# Editing a minibinder against a streptococcal RGS domain-containing protein

The starting design is a helical minibinder of 78 residues, set against an RGS domain-containing protein from Streptococcus.

Target sequence: MELKEFKNIIYDILKKNGFKYIKSKYCFENDELLVFIEFQKSNFSNAYYINYYFVVKDLHKRIEKLTIKVRDFGARFAYYNYEGELVNNEFELEEISKENLTFSIQKELDEEVFSAFNKGIYDYLSYRPIMKKMSSKATKKYLEEQTKYLD

Starting design: MTNFERLHELAASGDPKNYDAILSVIVEIQKELGIDIDILELFDLAAEVNYLVFKGMSAEELEEFFKRYRDKVRRENQ

Backbone model:
Amino acid sequence: MELKEFKNIIYDILKKNGFKYIKSKYCFENDELLVFIEFQKSNFSNAYYINYYFVVKDLHKRIEKLTIKVRDFGARFAYYNYEGELVNNEFELEEISKENLTFSIQKELDEEVFSAFNKGIYDYLSYRPIMKKMSSKATKKYLEEQTKYLD
Amino acid sequence: MTNFERLHELAASGDPKNYDAILSVIVEIQKELGIDIDILELFDLAAEVNYLVFKGMSAEELEEFFKRYRDKVRRENQ
Repeated sequence: MELKEFKNIIYDILKKNGFKYIKSKYCFENDELLVFIEFQKSNFSNAYYINYYFVVKDLHKRIEKLTIKVRDFGARFAYYNYEGELVNNEFELEEISKENLTFSIQKELDEEVFSAFNKGIYDYLSYRPIMKKMSSKATKKYLEEQTKYLD
Repeated sequence: MTNFERLHELAASGDPKNYDAILSVIVEIQKELGIDIDILELFDLAAEVNYLVFKGMSAEELEEFFKRYRDKVRRENQ
């Protein structure tokens, strides 16, 4: 699969799912939370990573650019075969199919991206210990304050 | 078993279901070596570990790799 085709497939799926182009990134947002997508070329093969980064709006005074420096937590999309089995956490352009790519991105959007908006940040991170551990210090403090009110 | 041996075993398995375990062990190595990395560095280290082990790097060589990485991070943070 050519790089242009790969990116166009991803952008079309993102647009279908309500992503908009904001601050030079494709984003999805509500009043509390923003997510943006970044492509990262592998140093090891003809592959790309698809990174998704969340920004908790109340933890930031002003956001002029959407870069990893402003993210509060995030991860990478996974690639699945036709049977829905995990293949890896990278997209090898010579090995992927349009059908499996479309399935993988939609699955990851539904399960890993939109679930943060539907469940809220506390519940979302409760089941994602690596993402929680690697979250910003401000996010960790935010979660601690929510725990006080739940008890 | 050291965390470098655990990491090597997980990466050598080639099983994509071990990806979260690989990330967890790298975080433990980060703590052991006193290196502070962000989430992009964690993902990139996991990808590089998988590549190096695929190319035949031993657990001992992997430990040396992480010690050199620590030294690099310490220099860049000064």

All structures here are computed, and every verdict on binding is a prediction from a modelled interface, not a measurement.

The binder meets the target with two helices. On helix 2, Pro16 rests against the target's loop residues Leu86 and Val87, and Tyr19 against its Asn89. Further along, binder Leu23 and Val27 meet a target helix at Ile130 and Lys133, respectively.

On helix 3, binder Ile39 and Leu42 share the target's Met134, while Phe43 lies across a target strand at Ala75 and Arg76. Binder Asp44 makes polar contacts with target Gln40 and Arg76, and the binder's Glu48 and Tyr51 lean on Phe44 in a target loop. This design is the running best until another outranks it.

1. Q: What does E48V do on helix 3? A: Predicted affinity falls. Binder Glu48 lies against the target's Phe44, and with valine the calculation finds no reliable placement for the binder. A short, branched side chain may reach the ring poorly and suit the helix less well.

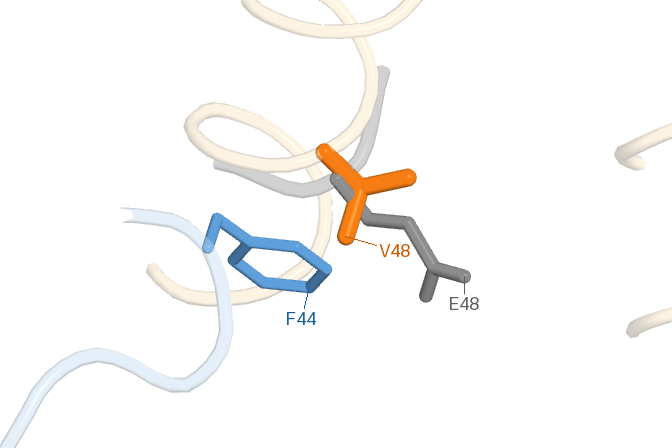
E48V beside target Phe44, with the old side chain in gray, the new one in orange and target residues in blue. The close-ups each come from a single predicted structure, whose polar contacts are dashed; only those that persist from model to model count as bonds in the text.

2. Q: How does I39Y fare on the same helix? A: It is disfavored by the calculation. Binder Ile39 makes a nonpolar contact with target Met134, whereas the tyrosine design has no dependable bound structure. A larger ring with a polar tip may be hard to accommodate here.

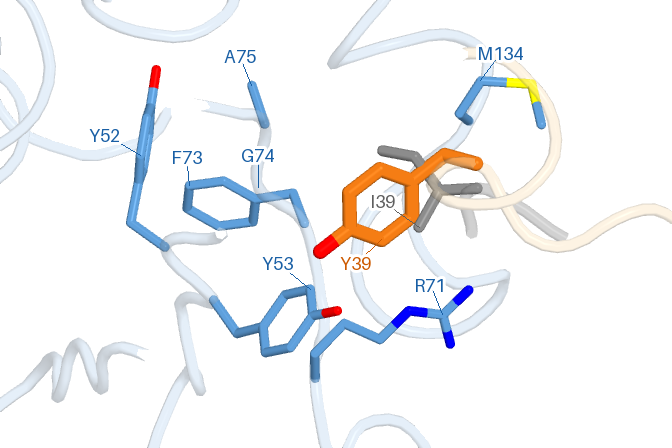
I39Y among target residues including Tyr53, Arg71, Phe73 and Met134.

3. Q: What follows from K17Y on helix 2? A: The edit is expected to hurt. Binder Lys17 has no lasting contact with the target, yet replacing it with tyrosine leaves the binding arrangement uncertain. The contacts do not explain this result.

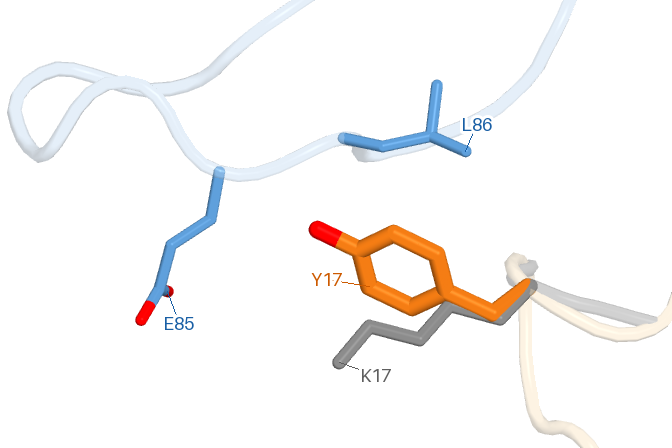
K17Y with target Glu85 and Leu86.

4. Q: What happens with F43I on helix 3? A: It is predicted to impair binding. Binder Phe43 covers target Ala75 and Arg76 and forms a backbone hydrogen bond with the latter. The isoleucine design cannot be placed with confidence, which suggests that a broad, flat ring suits this strand better than a branched chain.

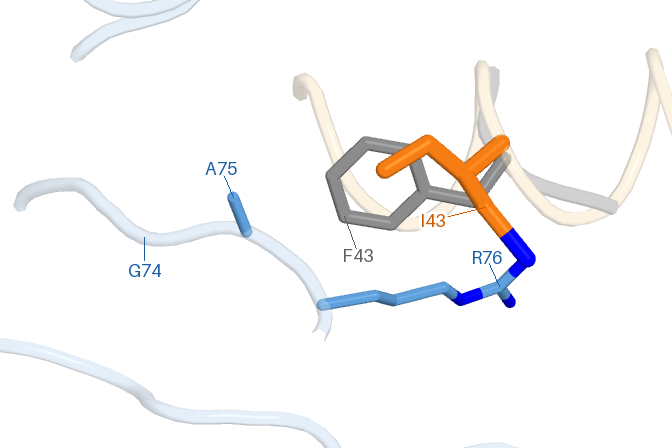
F43I beside target Gly74, Ala75 and Arg76.

5. Q: How does V27G on helix 2 compare? A: This edit is expected to reduce affinity. Binder Val27 touches target Lys133, and with glycine no clear bound arrangement emerges. Glycine removes the side chain and tends to loosen helices, and either effect could contribute.

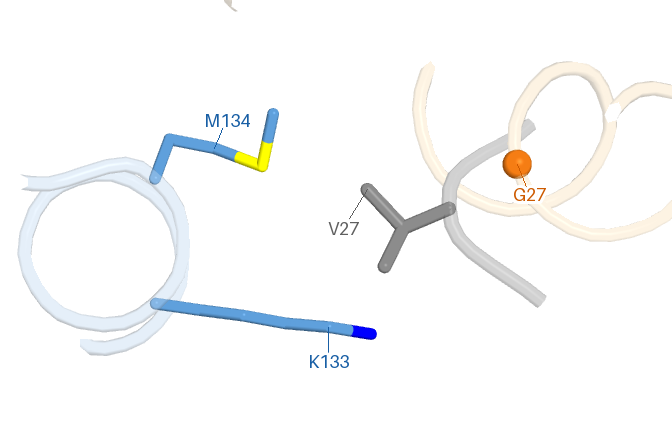
V27G with target Lys133 and Met134.

6. Q: What about D38E, in the loop before helix 3? A: The calculation disfavors it. Binder Asp38 only grazes target Arg71 and Met134. Glutamate keeps the charge and adds one carbon, yet the modelled complex becomes unreliable, so charge alone seems insufficient at this position.

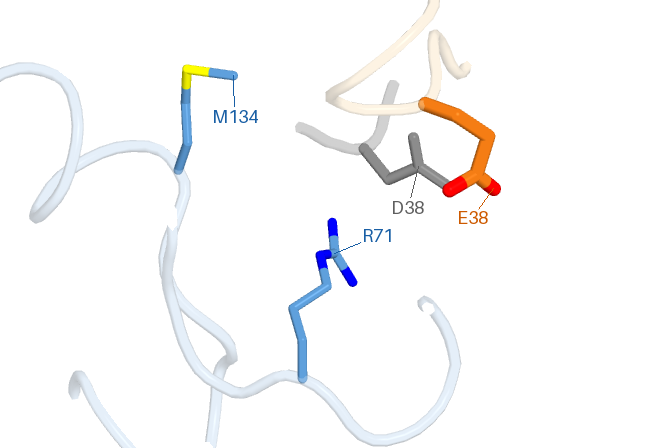
D38E near target Arg71 and Met134.

7. Q: Where does D44P on helix 3 lead? A: Predicted affinity drops. Binder Asp44 forms a hydrogen bond with target Gln40 and a salt bridge with Arg76, while the proline design finds no convincing fit. Proline's side chain can make neither interaction, and it may also distort the helix.

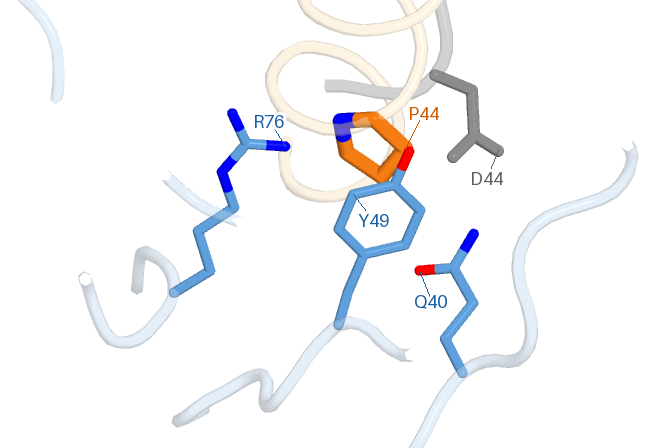
D44P with target Gln40, Tyr49 and Arg76.

8. Q: What is the effect of Y51Q, further along helix 3? A: It is expected to hurt binding. Binder Tyr51 rests on target Phe44, and glutamine leaves the binder's position in doubt. A flexible amide is probably a poor substitute for one aromatic ring against another.

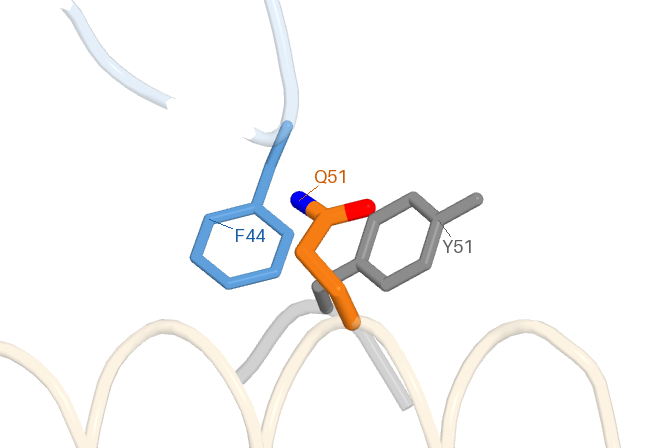
Y51Q next to target Phe44.

9. Q: How does the design respond to I39V? A: Binding is predicted to suffer. Binder Ile39 reaches target Met134, but valine, one carbon shorter, yields no trustworthy complex. With tyrosine also disfavored, this position appears sensitive to both size and shape.

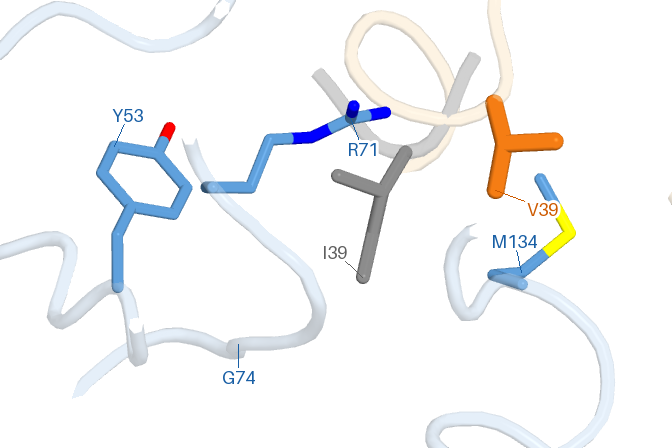
I39V laid onto the earlier design's pose, with target Tyr53, Arg71, Gly74 and Met134.

10. Q: What does V27I do? A: Predicted affinity rises. Where binder Val27 touches target Lys133, Ile27 settles against Met134. The extra carbon plausibly extends nonpolar packing to the methionine, a reading that also fits the result with glycine. This design becomes the running best.

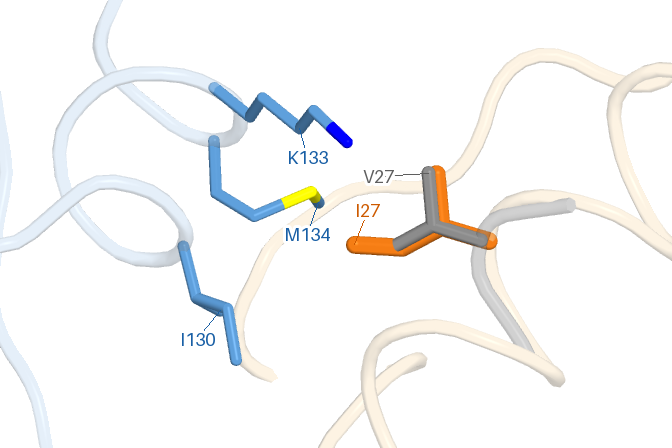
V27I beside target Ile130, Lys133 and Met134.

11. Q: What happens next door with E28D? A: Predicted affinity is about the same. Binder Glu28 just brushes target Lys133, and the shorter aspartate makes no persistent contact, so that interaction probably contributes little. The running best keeps Glu28.

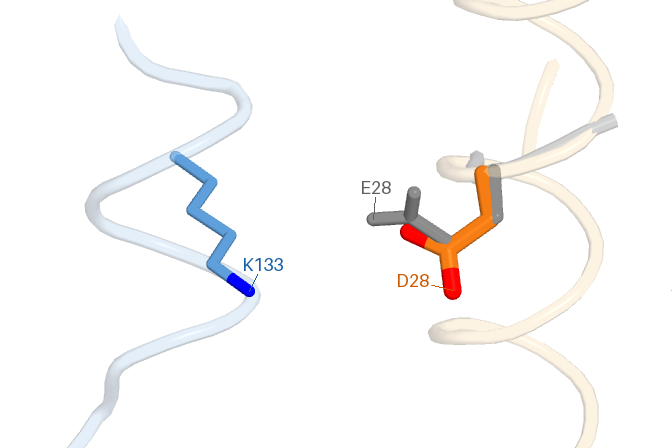
E28D with target Lys133.

12. Q: How does E48F fare? A: It is strongly disfavored by the calculation. Binder Glu48 sits against target Phe44, but offering that ring an aromatic partner produces no reliable complex. Valine and phenylalanine both rank below glutamate, suggesting that its flexibility or polar end matters here.

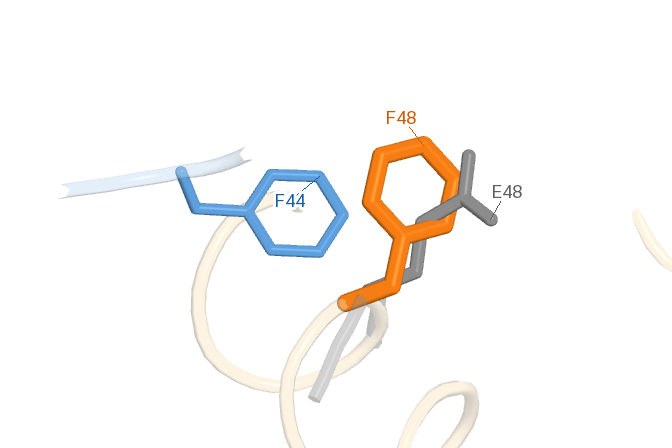
E48F laid onto the earlier design's pose, beside target Phe44.

13. Q: What comes of L42F on helix 3? A: It is expected to enhance affinity greatly. Binder Phe42 contacts target Met134 just as leucine does, but an aromatic face may pack more snugly against the sulfur-containing side chain. The gain comes even though binder Pro16 loses touch with target Leu86 and Val87. The running best now carries V27I and L42F.

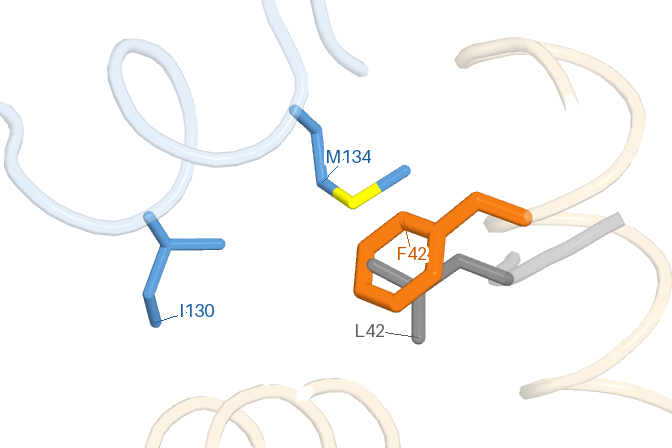
L42F with target Ile130 and Met134.

14. Q: What does F43I do with phenylalanine now beside it in the binder? A: Predicted affinity falls steeply. Binder Phe43 still lies over target Ala75 and Arg76, with its backbone hydrogen bond, and isoleucine again leaves the placement unresolved. The neighboring ring apparently cannot compensate, perhaps because it serves a different patch.

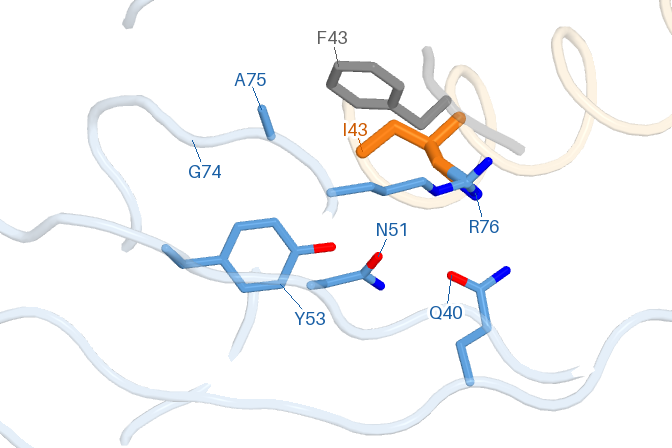
F43I among target residues including Tyr53, Gly74, Ala75 and Arg76.

15. Q: How does A47T on helix 3 compare? A: It is predicted to impair binding. Binder Ala47 nestles against target Phe44, and threonine keeps that contact while adding a hydrogen bond to Arg76. The contacts alone do not explain the loss, though crowding or threonine's weaker preference for helices might outweigh the new bond.

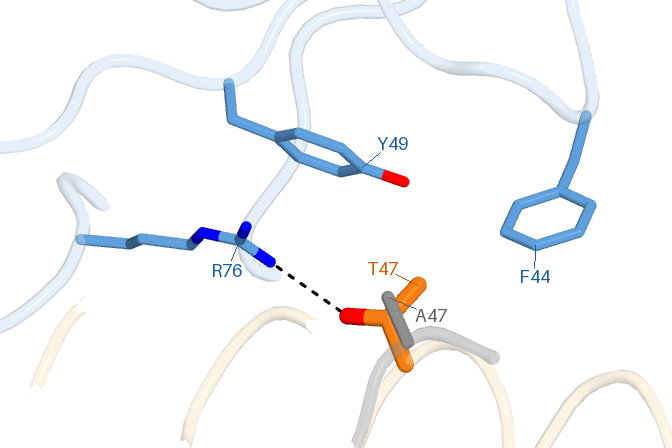
A47T with target Phe44, Tyr49 and Arg76.

16. Q: What is the effect of D44N? A: The calculation favors it. Binder Asn44 keeps the hydrogen bond to target Gln40 and trades the salt bridge with Arg76 for a hydrogen bond. Elsewhere, binder Pro16 regains target Leu86 and Val87, binder Ile39 picks up target Tyr53, and binder Asp38 loses a salt bridge with target Arg71. The neutral amide may let the whole binder sit better while preserving polar contacts that proline cannot offer. D44N joins the running best.

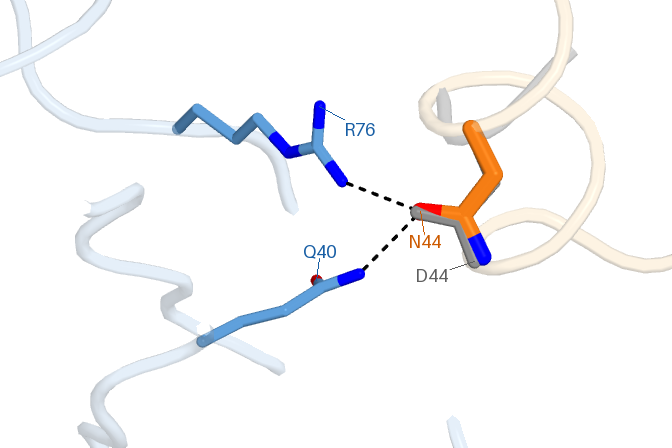
D44N beside target Gln40 and Arg76.

17. Q: What about N77K on helix 4? A: Predicted binding is essentially unchanged. Neither asparagine nor lysine holds a contact with the target from this spot near the binder's end, which probably explains the indifference. The edit is not carried forward.

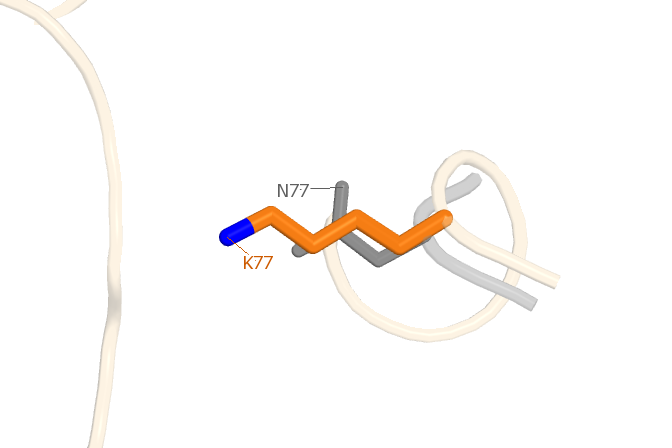
N77K, with no target residue close enough to be drawn.

18. Q: Where does Y51I lead? A: It is expected to reduce affinity sharply. Binder Ile51 touches target Phe44, as tyrosine does, so no lost partner accounts for the drop. Taken with the glutamine result, this suggests that the aromatic face matters and that nonpolar contact alone is insufficient.

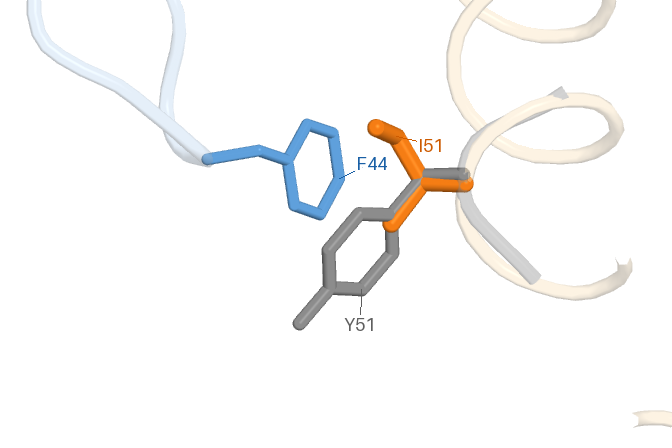
Y51I next to target Phe44.

19. Q: How does the design respond to D38I? A: Predicted affinity falls a long way. Binder Asp38 only skims target Met134, and isoleucine has no stable contact. Nearby, binder Ile39 loses target Met134 and binder Leu40 loses target Arg71. Aspartate often caps the start of a helix, so it may position these neighbors in a way that neither isoleucine nor glutamate can.

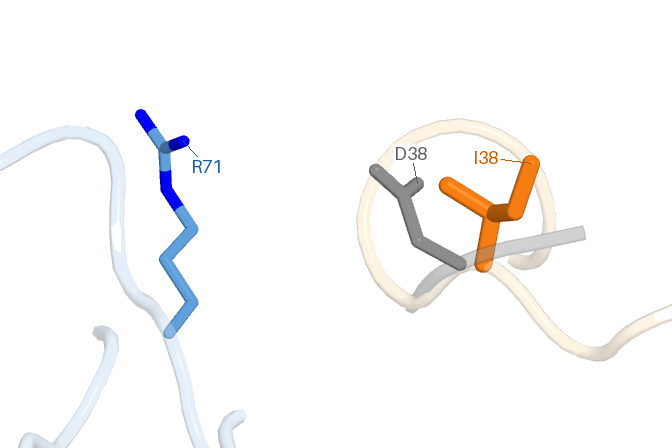
D38I with target Arg71.

The best design overall is design 16, which carries V27I, L42F and D44N. The calculation favors it over the start by a wide margin, and its interface is modelled with confidence.

Final design: MTNFERLHELAASGDPKNYDAILSVIIEIQKELGIDIDILEFFNLAAEVNYLVFKGMSAEELEEFFKRYRDKVRRENQ

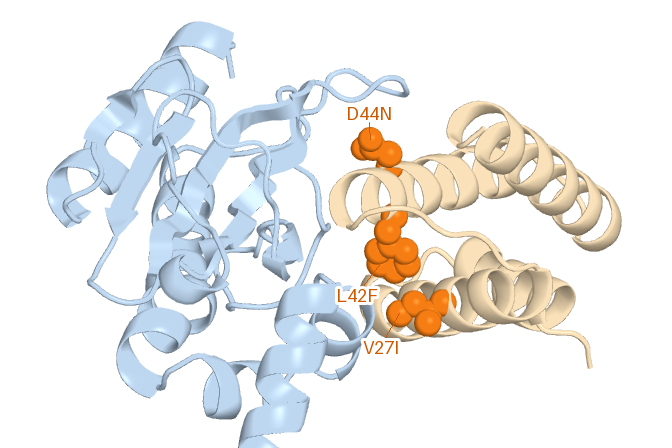
The whole final complex, with the target in pale blue, the binder in pale orange and the side chains from V27I, L42F and D44N as orange spheres.

So what does this target want from a binder? The predictions favor closely fitted nonpolar side chains around its Met134: isoleucine at binder positions 27 and 39, and phenylalanine at 42. In the final design, binder Ile39 also reaches target Tyr53, Arg71, Phe73 and Gly74, with binder Leu40 sharing the first two. Binder Pro16, Tyr19, Asp20 and Leu23 extend the interface along helix 2, though no edit tests them.

The predictions also favor aromatic rings at binder position 43, over target Ala75 and Arg76, and at 51, against target Phe44. Beside that same target ring, they prefer the binder's small Ala47 and flexible, polar Glu48. Facing target Gln40 and Arg76, binder position 44 does best with a neutral, hydrogen-bonding asparagine, and the loop at binder position 38 does best with aspartate.

By the same calculations, the binder should avoid losing the rings at 43 and 51, resizing Ile39, or replacing Asp38. Glycine at 27, proline at 44, threonine at 47, nonpolar residues at 48 and, for unclear reasons, tyrosine at 17 are also disfavored. The edits predicted to help are modest changes that refine contacts at positions already facing the target.